Scientist: The target is an AsnC family transcriptional regulator, and the starting design is a 63-residue minibinder.

Target: MDAIDRQLIDLLRDNARLPYAELARQVGLSAPAVHERVGKLESSGVIQGYRAEIHPEAVGLPLTAVIGIVHDSSGDTDGILEALREHREIESCYFMAGEESFLCKARVKTISDLERLIIELNRVKGVARTRTAIALSTKWEGRSQSASMERQASAASPG

Starting binder: EEEDDESYYYFYGKGDLYGAWLRFYRNLKKVAKRMKEQGDPDAEGAEELLRLLERKLEKYERR

Here is the predicted structure of the unmutated complex.
Amino acid sequence: MDAIDRQLIDLLRDNARLPYAELARQVGLSAPAVHERVGKLESSGVIQGYRAEIHPEAVGLPLTAVIGIVHDSSGDTDGILEALREHREIESCYFMAGEESFLCKARVKTISDLERLIIELNRVKGVARTRTAIALSTKWEGRSQSASMERQASAASPG
Amino acid sequence: EEEDDESYYYFYGKGDLYGAWLRFYRNLKKVAKRMKEQGDPDAEGAEELLRLLERKLEKYERR
Repeated sequence: MDAIDRQLIDLLRDNARLPYAELARQVGLSAPAVHERVGKLESSGVIQGYRAEIHPEAVGLPLTAVIGIVHDSSGDTDGILEALREHREIESCYFMAGEESFLCKARVKTISDLERLIIELNRVKGVARTRTAIALSTKWEGRSQSASMERQASAASPG
Repeated sequence: EEEDDESYYYFYGKGDLYGAWLRFYRNLKKVAKRMKEQGDPDAEGAEELLRLLERKLEKYERR
């Protein structure tokens, strides 16, 4: 992956709806050349996909919970992971170094929905216990660590 | 020696579930009051959570 591919990734991370002609203009290539490069980034899995970021309250999911999961002595973490995948409420899942095997973020509509989810997770084979904290707000998520953050901060004063 | 703050911020999904939600609600209400008095921007999130907890507690109390 070269410097031009890095620029394309940074631009698409900031706005995935940029037309190829605009991407081309910004990186100094033709639109067909950009199309080819982006296609390779997609097929290689460097770009994993495109999704709209939706404010969860707008779709009726006002609750965000962080759930820690401790596996039992059997150590069957693959079975736990398989069960976690069945719960669409779980938007992020991390396998942890430490006492908690998994740390998950879930979004749900009601406290009853959260209660049901936690009860179901406690019943998964291999789970010794869970611990859930409810977030009061999301400060940020998915924030970029791209080099363009430095150039943007030094070159522009948007506010 | 004292992990009392954690016991009222966490839900474990076991035992007396109504009591667990009621205890969490009562403690969060105190925290939300302090946050509002201090001008904490997260007071709004705490108040929204309190409203959701009230609906949950009402369901238990109406059975």

Where is the site?

Colleague: It spans a target helix carrying Ile111, Ser112, Glu115, Ile118, Ile119 and Asn122, a strand from Ala128 to Ile134, nearby Leu63, and a loop with Leu136, Ser137 and Lys139. All structures and binding effects here are computed, not measured.

Scientist: The first trial is F11Y/Y12D. Binder Phe11 touches target Ile118 and pairs backbones with Thr132, while Tyr12 contacts Asn122 and Arg131.

Colleague: Predicted affinity is far higher, and this becomes the template, the design later changes build on. The pose shifts: Tyr11 pairs with target Thr130 and meets Ile118, Ile119 and Asn122, Asp12 makes only light contact, and binder Tyr8 settles against Arg131, Thr132 and Ala133. The new strand alignment probably fits better.

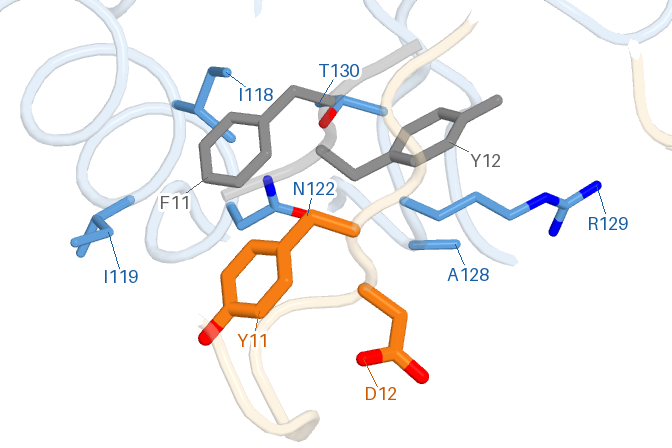
F11Y/Y12D near target Ile118, Asn122 and Thr130, with the old binder laid onto the new pose, old side chains gray, new ones orange and target residues blue. These views use one predicted model apiece and draw its polar contacts as dashes; the description keeps to bonds found in a majority of the models.

Scientist: What about S7A/D42P/K56V? Ser7 grazes the target strand, Asp42 bonds to target Ser137 and Lys139, and Lys56 touches Ile111 and bonds to Ser112 and Glu115.

Colleague: The calculation strongly disfavors it. Val56 keeps only Ile111, and Pro42 just brushes Leu136. Losing both salt bridges and their neighboring hydrogen bonds is the likely cost.

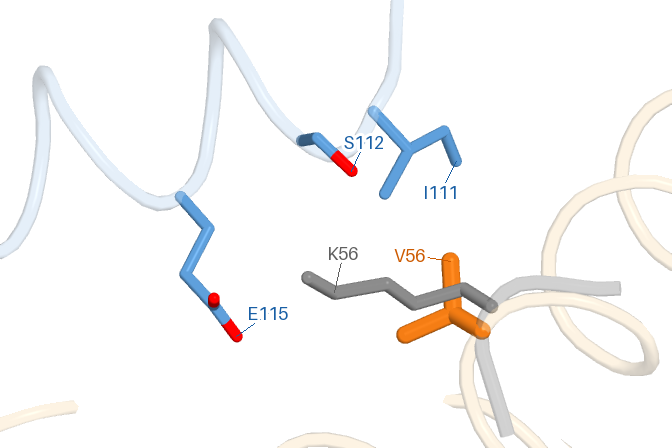
K56V near target Ile111, Ser112 and Glu115.

Scientist: And E1S/D12E? Glu1 has no steady contact, and Asp12 lightly meets target Asn122, Ala128 and Arg129.

Colleague: It scores below the template. Ser1 stays free, and Glu12 rests against Arg129. That closer contact doesn't explain the loss.

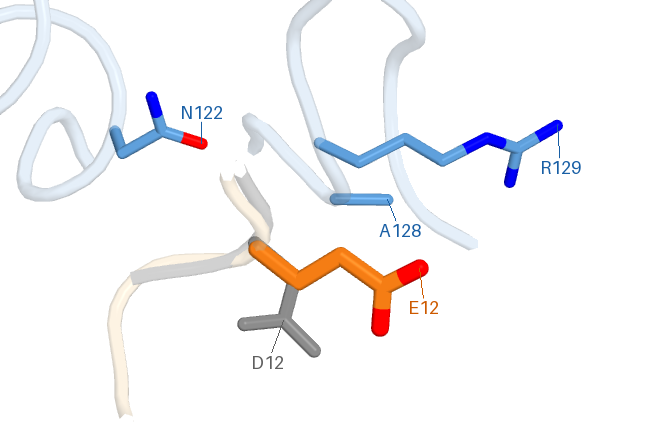
D12E near target Asn122, Ala128 and Arg129.

Scientist: D12T/L53F changes that aspartate along with Leu53, which lies against target Ile111.

Colleague: It ranks far worse, and the model cannot place the binder reliably. A branched residue in the loop or a bulky ring near Ile111 might interfere, but there are no contacts to judge by.

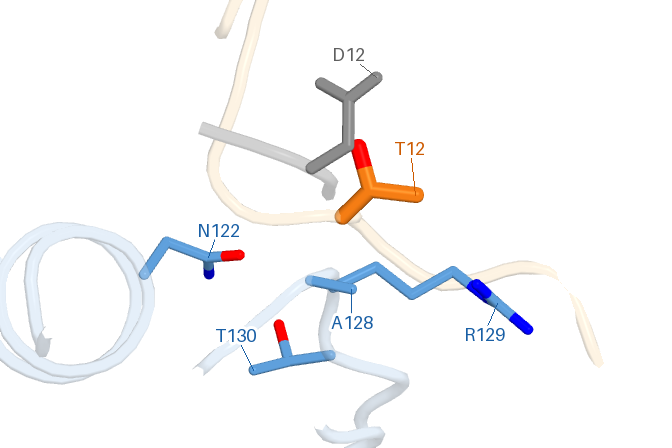
D12T near target Asn122 and Arg129, with the variant laid onto the template's pose.

Scientist: How about E1N/Y8F/A46E? Glu1 is free, Tyr8 covers target Arg131 to Ala133, and Ala46 touches Leu136.

Colleague: That is a predicted loss. Phe8 keeps those neighbors, but Glu46 hardly reaches Leu136. Binder Met35 loses Leu136 too, and Asp42 loses its bond to Ser137. A charge beside that leucine may unsettle the whole patch.

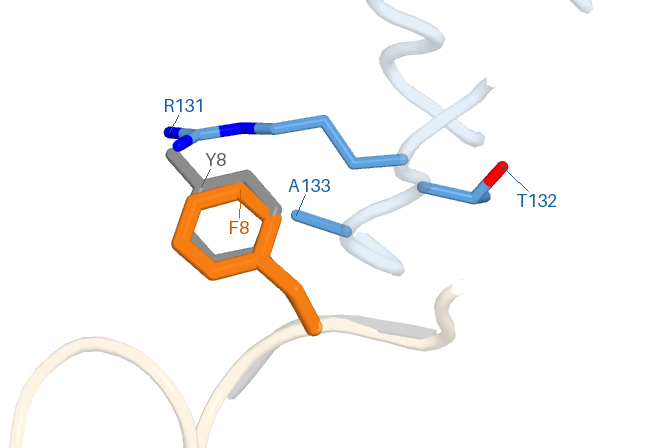
Y8F near target Arg131, Thr132 and Ala133.

Scientist: E1Q/Y8W/Y60E varies positions 1 and 8 again, plus Tyr60, which leans on target Glu115 and hydrogen-bonds to it.

Colleague: Predicted affinity is much lower. Gln1 is free and Trp8 keeps the same partners, but Glu60 puts a negative charge beside Glu115. Repulsion replacing a hydrogen bond is a plausible cause.

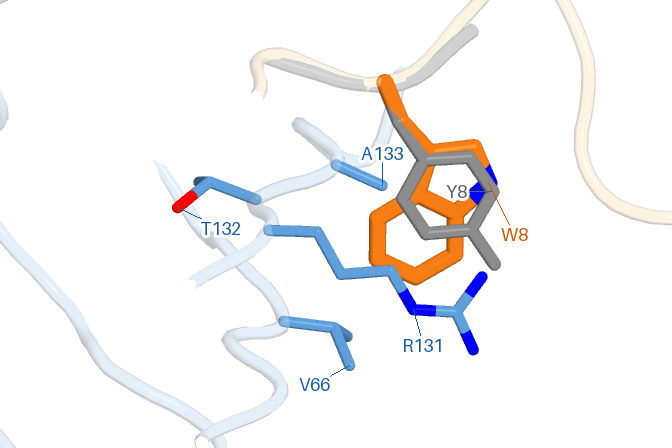
Y8W near target Arg131, Thr132 and Ala133.

Scientist: Then D12E/L52I/Y60F? Asp12 sits near target Arg129, Leu52 grazes Leu63 and Ile111, and Tyr60 bonds to Glu115.

Colleague: It scores far below the template, with no dependable pose. Phenylalanine lacks the hydroxyl for that bond, which may contribute, but the cause is unresolved.

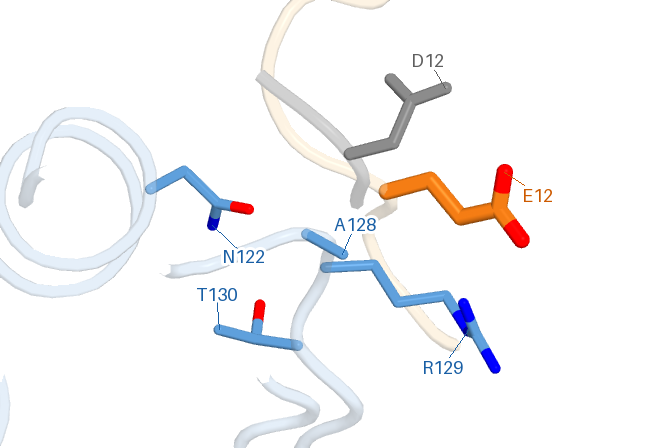
D12E near target Asn122 and Arg129, with the variant laid onto the template's pose.

Scientist: Consider W21H/D42Y/L49W. Trp21 touches target Ile111 and bonds to Glu115, Asp42 holds Ser137 and Lys139, and Leu49 meets Ile134.

Colleague: The predicted loss is large. Trp49 reaches Leu63 and Ile111 as well as Ile134, but His21 nearly loses contact, and Tyr42 lies against its partners without bonding. The added packing apparently cannot replace the polar bonds and Trp21's broad ring.

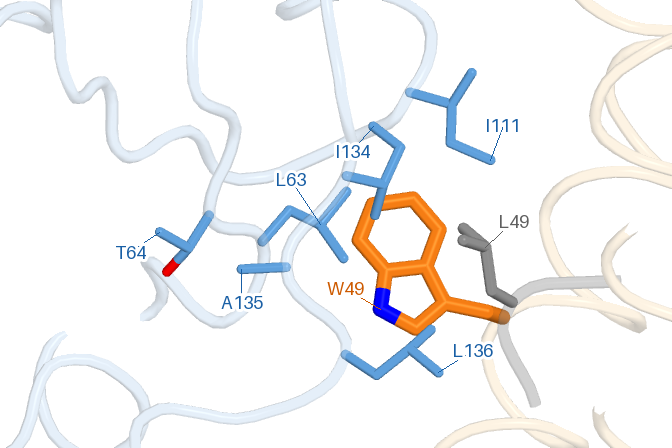
L49W near target Leu63, Ile111 and Ile134.

Scientist: What of L17P/K56R/Y60L? Leu17 touches target Ile119, Lys56 bonds to Ser112 and Glu115, and Tyr60 also bonds to Glu115.

Colleague: It ranks worse. Arg56 keeps the salt bridge but not the Ser112 hydrogen bond, while Pro17 and Leu60 only skim the target. The grip on its helix probably loosens.

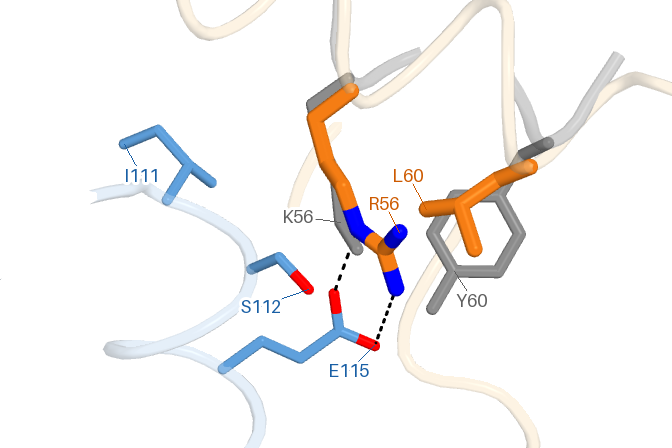
K56R/Y60L near target Ile111, Ser112 and Glu115.

Scientist: D12N/K56Q removes two charges, one near target Arg129 and one paired with Glu115.

Colleague: The calculation disfavors it. Asn12 keeps the same faint contacts, and Gln56 hydrogen-bonds to Ser112 and Glu115. Binder Lys59 gains a bond to Ser112, though Tyr60 loses its packing against Glu115. Neutral bonds may be a weak substitute for the salt bridge.

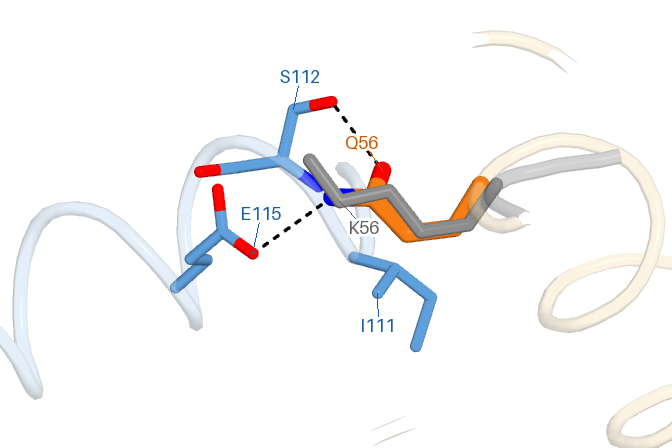
K56Q near target Ile111, Ser112 and Glu115.

Scientist: And S7A/Y9L/Y10E? Ser7 grazes target Thr132 and Ala133, Tyr9 touches Ile118 and pairs backbones with Thr132, and Tyr10 lies against Arg131.

Colleague: This is a predicted gain, and all three changes join the template. Each position keeps its contacts, while binder Trp21 gains Ile134 and Tyr8 loses Thr132. Leucine may fit Ile118 more neatly, and glutamate may complement Arg131's charge, but neither is tested alone.

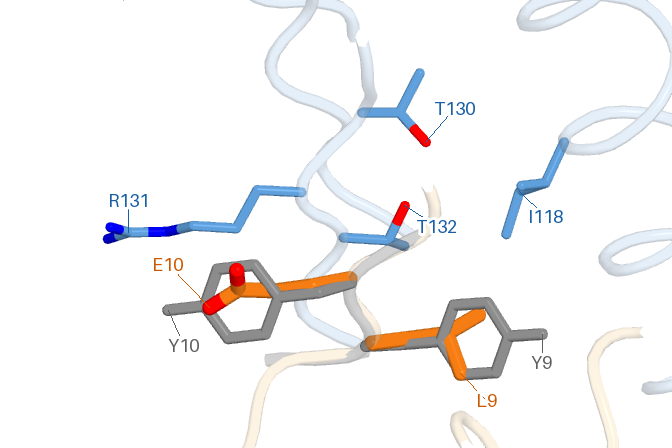
Y9L/Y10E near target Ile118, Arg131 and Thr132.

Scientist: Next is E10D/K56R/Y60L. Glu10 touches target Arg131, Lys56 bonds to Ser112 and Glu115, and Tyr60 to Glu115.

Colleague: Predicted affinity is lower. Asp10 forms a salt bridge with Arg131, but the hydrogen bonds from positions 56 and 60 disappear, which probably outweighs it.

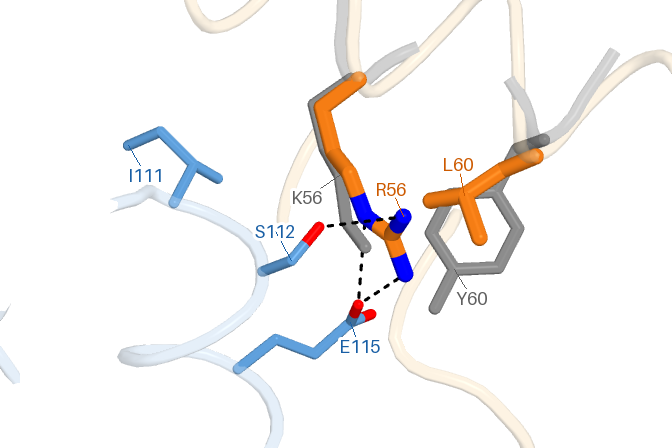
K56R/Y60L near target Ile111, Ser112 and Glu115.

Scientist: What about E10Q/K56R, changing the same partners of target Arg131 and Ser112 while leaving Tyr60?

Colleague: It scores below the template. Gln10 still touches Arg131, Arg56 again misses the Ser112 bond, and binder Leu9 loses Ile118. Lysine seems the better fit at 56, though neutralizing position 10 could also matter.

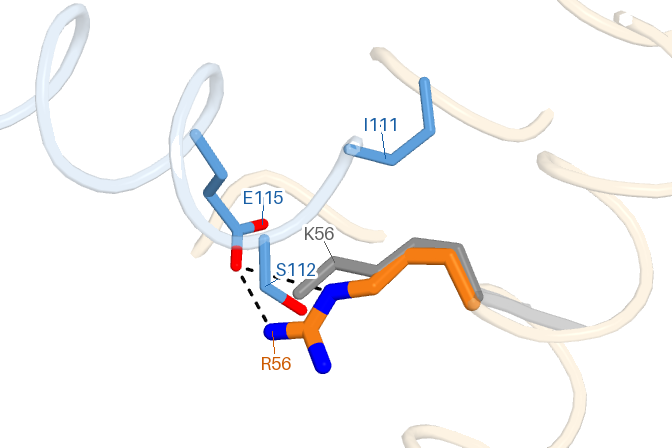
K56R near target Ile111, Ser112 and Glu115.

Scientist: E10R/Y11R replaces the glutamate beside target Arg131 and the tyrosine against Ile118, Ile119 and Asn122.

Colleague: It ranks much worse. Arg10 brings positive charge up to Arg131, Arg11 loses Ile119, and binder Trp21 loses Ile134. Repulsion and poorer hydrophobic cover probably combine.

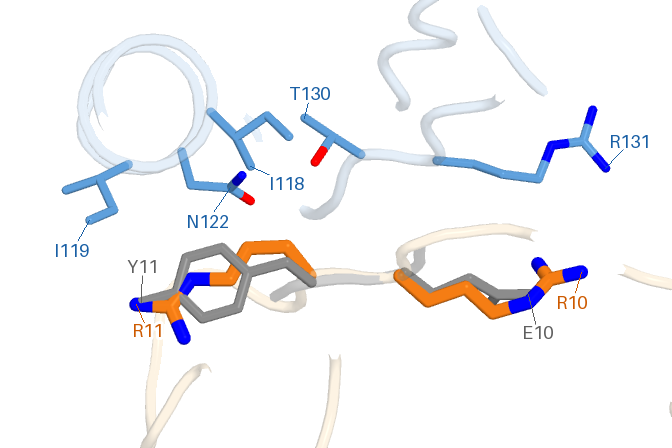
E10R/Y11R near target Ile118, Ile119 and Arg131.

Scientist: And Y11I/L49E, changing that tyrosine and the leucine against target Ile134?

Colleague: It is heavily disfavored by the calculation. Ile11 misses Ile119, Glu49 sits against hydrophobic Ile134 and Leu136, and binder Leu9, Trp21 and Lys56 each lose a contact. Binder Glu6 and Glu10 gain salt bridges to Arg131, but these apparently cannot offset thinner packing and a charge among nonpolar groups.

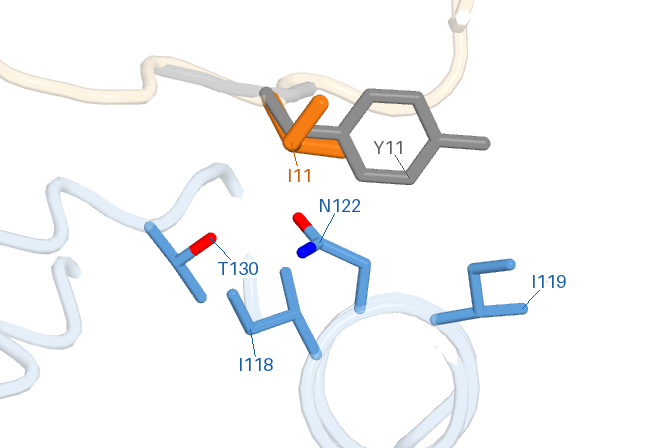
Y11I near target Ile118, Ile119 and Asn122.

Scientist: What about L9Q/D12E/L28M? Leu9 touches target Ile118 and pairs with Thr132, Asp12 grazes Arg129, and Leu28 brushes Leu136.

Colleague: Predicted affinity is lower. Gln9 keeps the backbone bond but loses Ile118, Glu12 rests on Arg129, and Met28 stays marginal. Binder Tyr11 loses Ile119, Trp21 trades Ile134 for Leu114 and Ile118, and Glu10 bridges to Arg131. A polar residue at 9 may disturb the hydrophobic cluster.

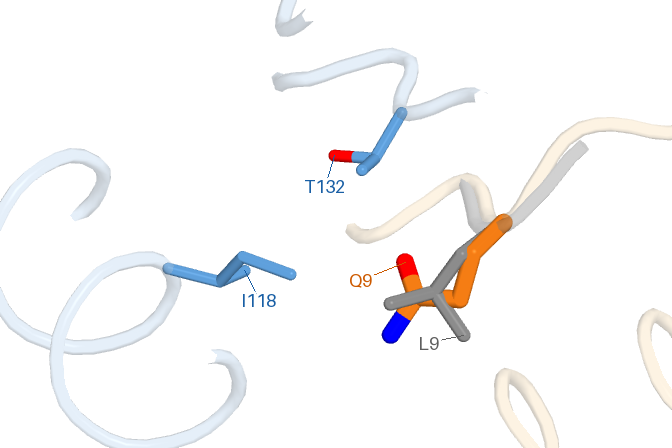
L9Q near target Ile118 and Thr132.

Scientist: Which design is best overall?

Colleague: The one carrying S7A/Y9L/Y10E/F11Y/Y12D. It ranks far better than the start, and its predicted interface is confident.

Final binder: EEEDDEAYLEYDGKGDLYGAWLRFYRNLKKVAKRMKEQGDPDAEGAEELLRLLERKLEKYERR

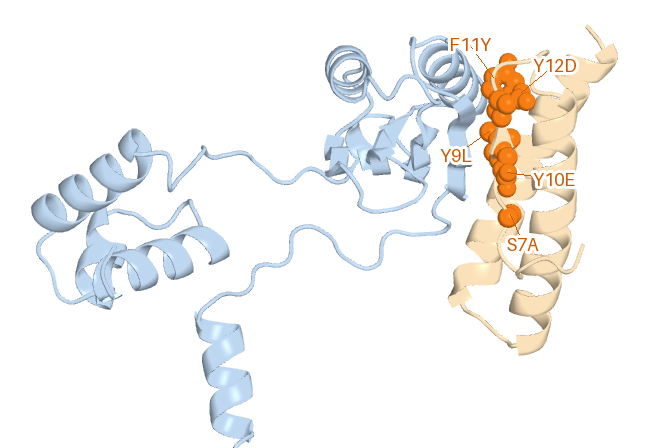
The final complex, with the target pale blue, the binder pale orange and side chains that differ from the start as orange spheres.

Scientist: So what does this target want from a binder?

Colleague: With the caution that changes always come in groups, the predictions favor a binder strand pairing with target Thr130 and Thr132, with Leu9 and Tyr11 covering Ile118 and Ile119, Tyr8 and an acidic residue at 10 beside Arg131, and aspartate at 12. They favor nonpolar side chains against target Ile111, Ile134 and Leu136, supplied by binder Trp21, Phe24, Met35, Ala46, Leu49 and Leu53. Target Glu115 suits hydrogen-bond donors and positive charge, from Trp21, Tyr60 and Lys56, which also reaches Ser112. Binder Asp42 serves Ser137 and Lys139. The predictions argue against like charges near Glu115 or Arg131, acids facing the hydrophobic patch, and trading those polar bonds for bulk.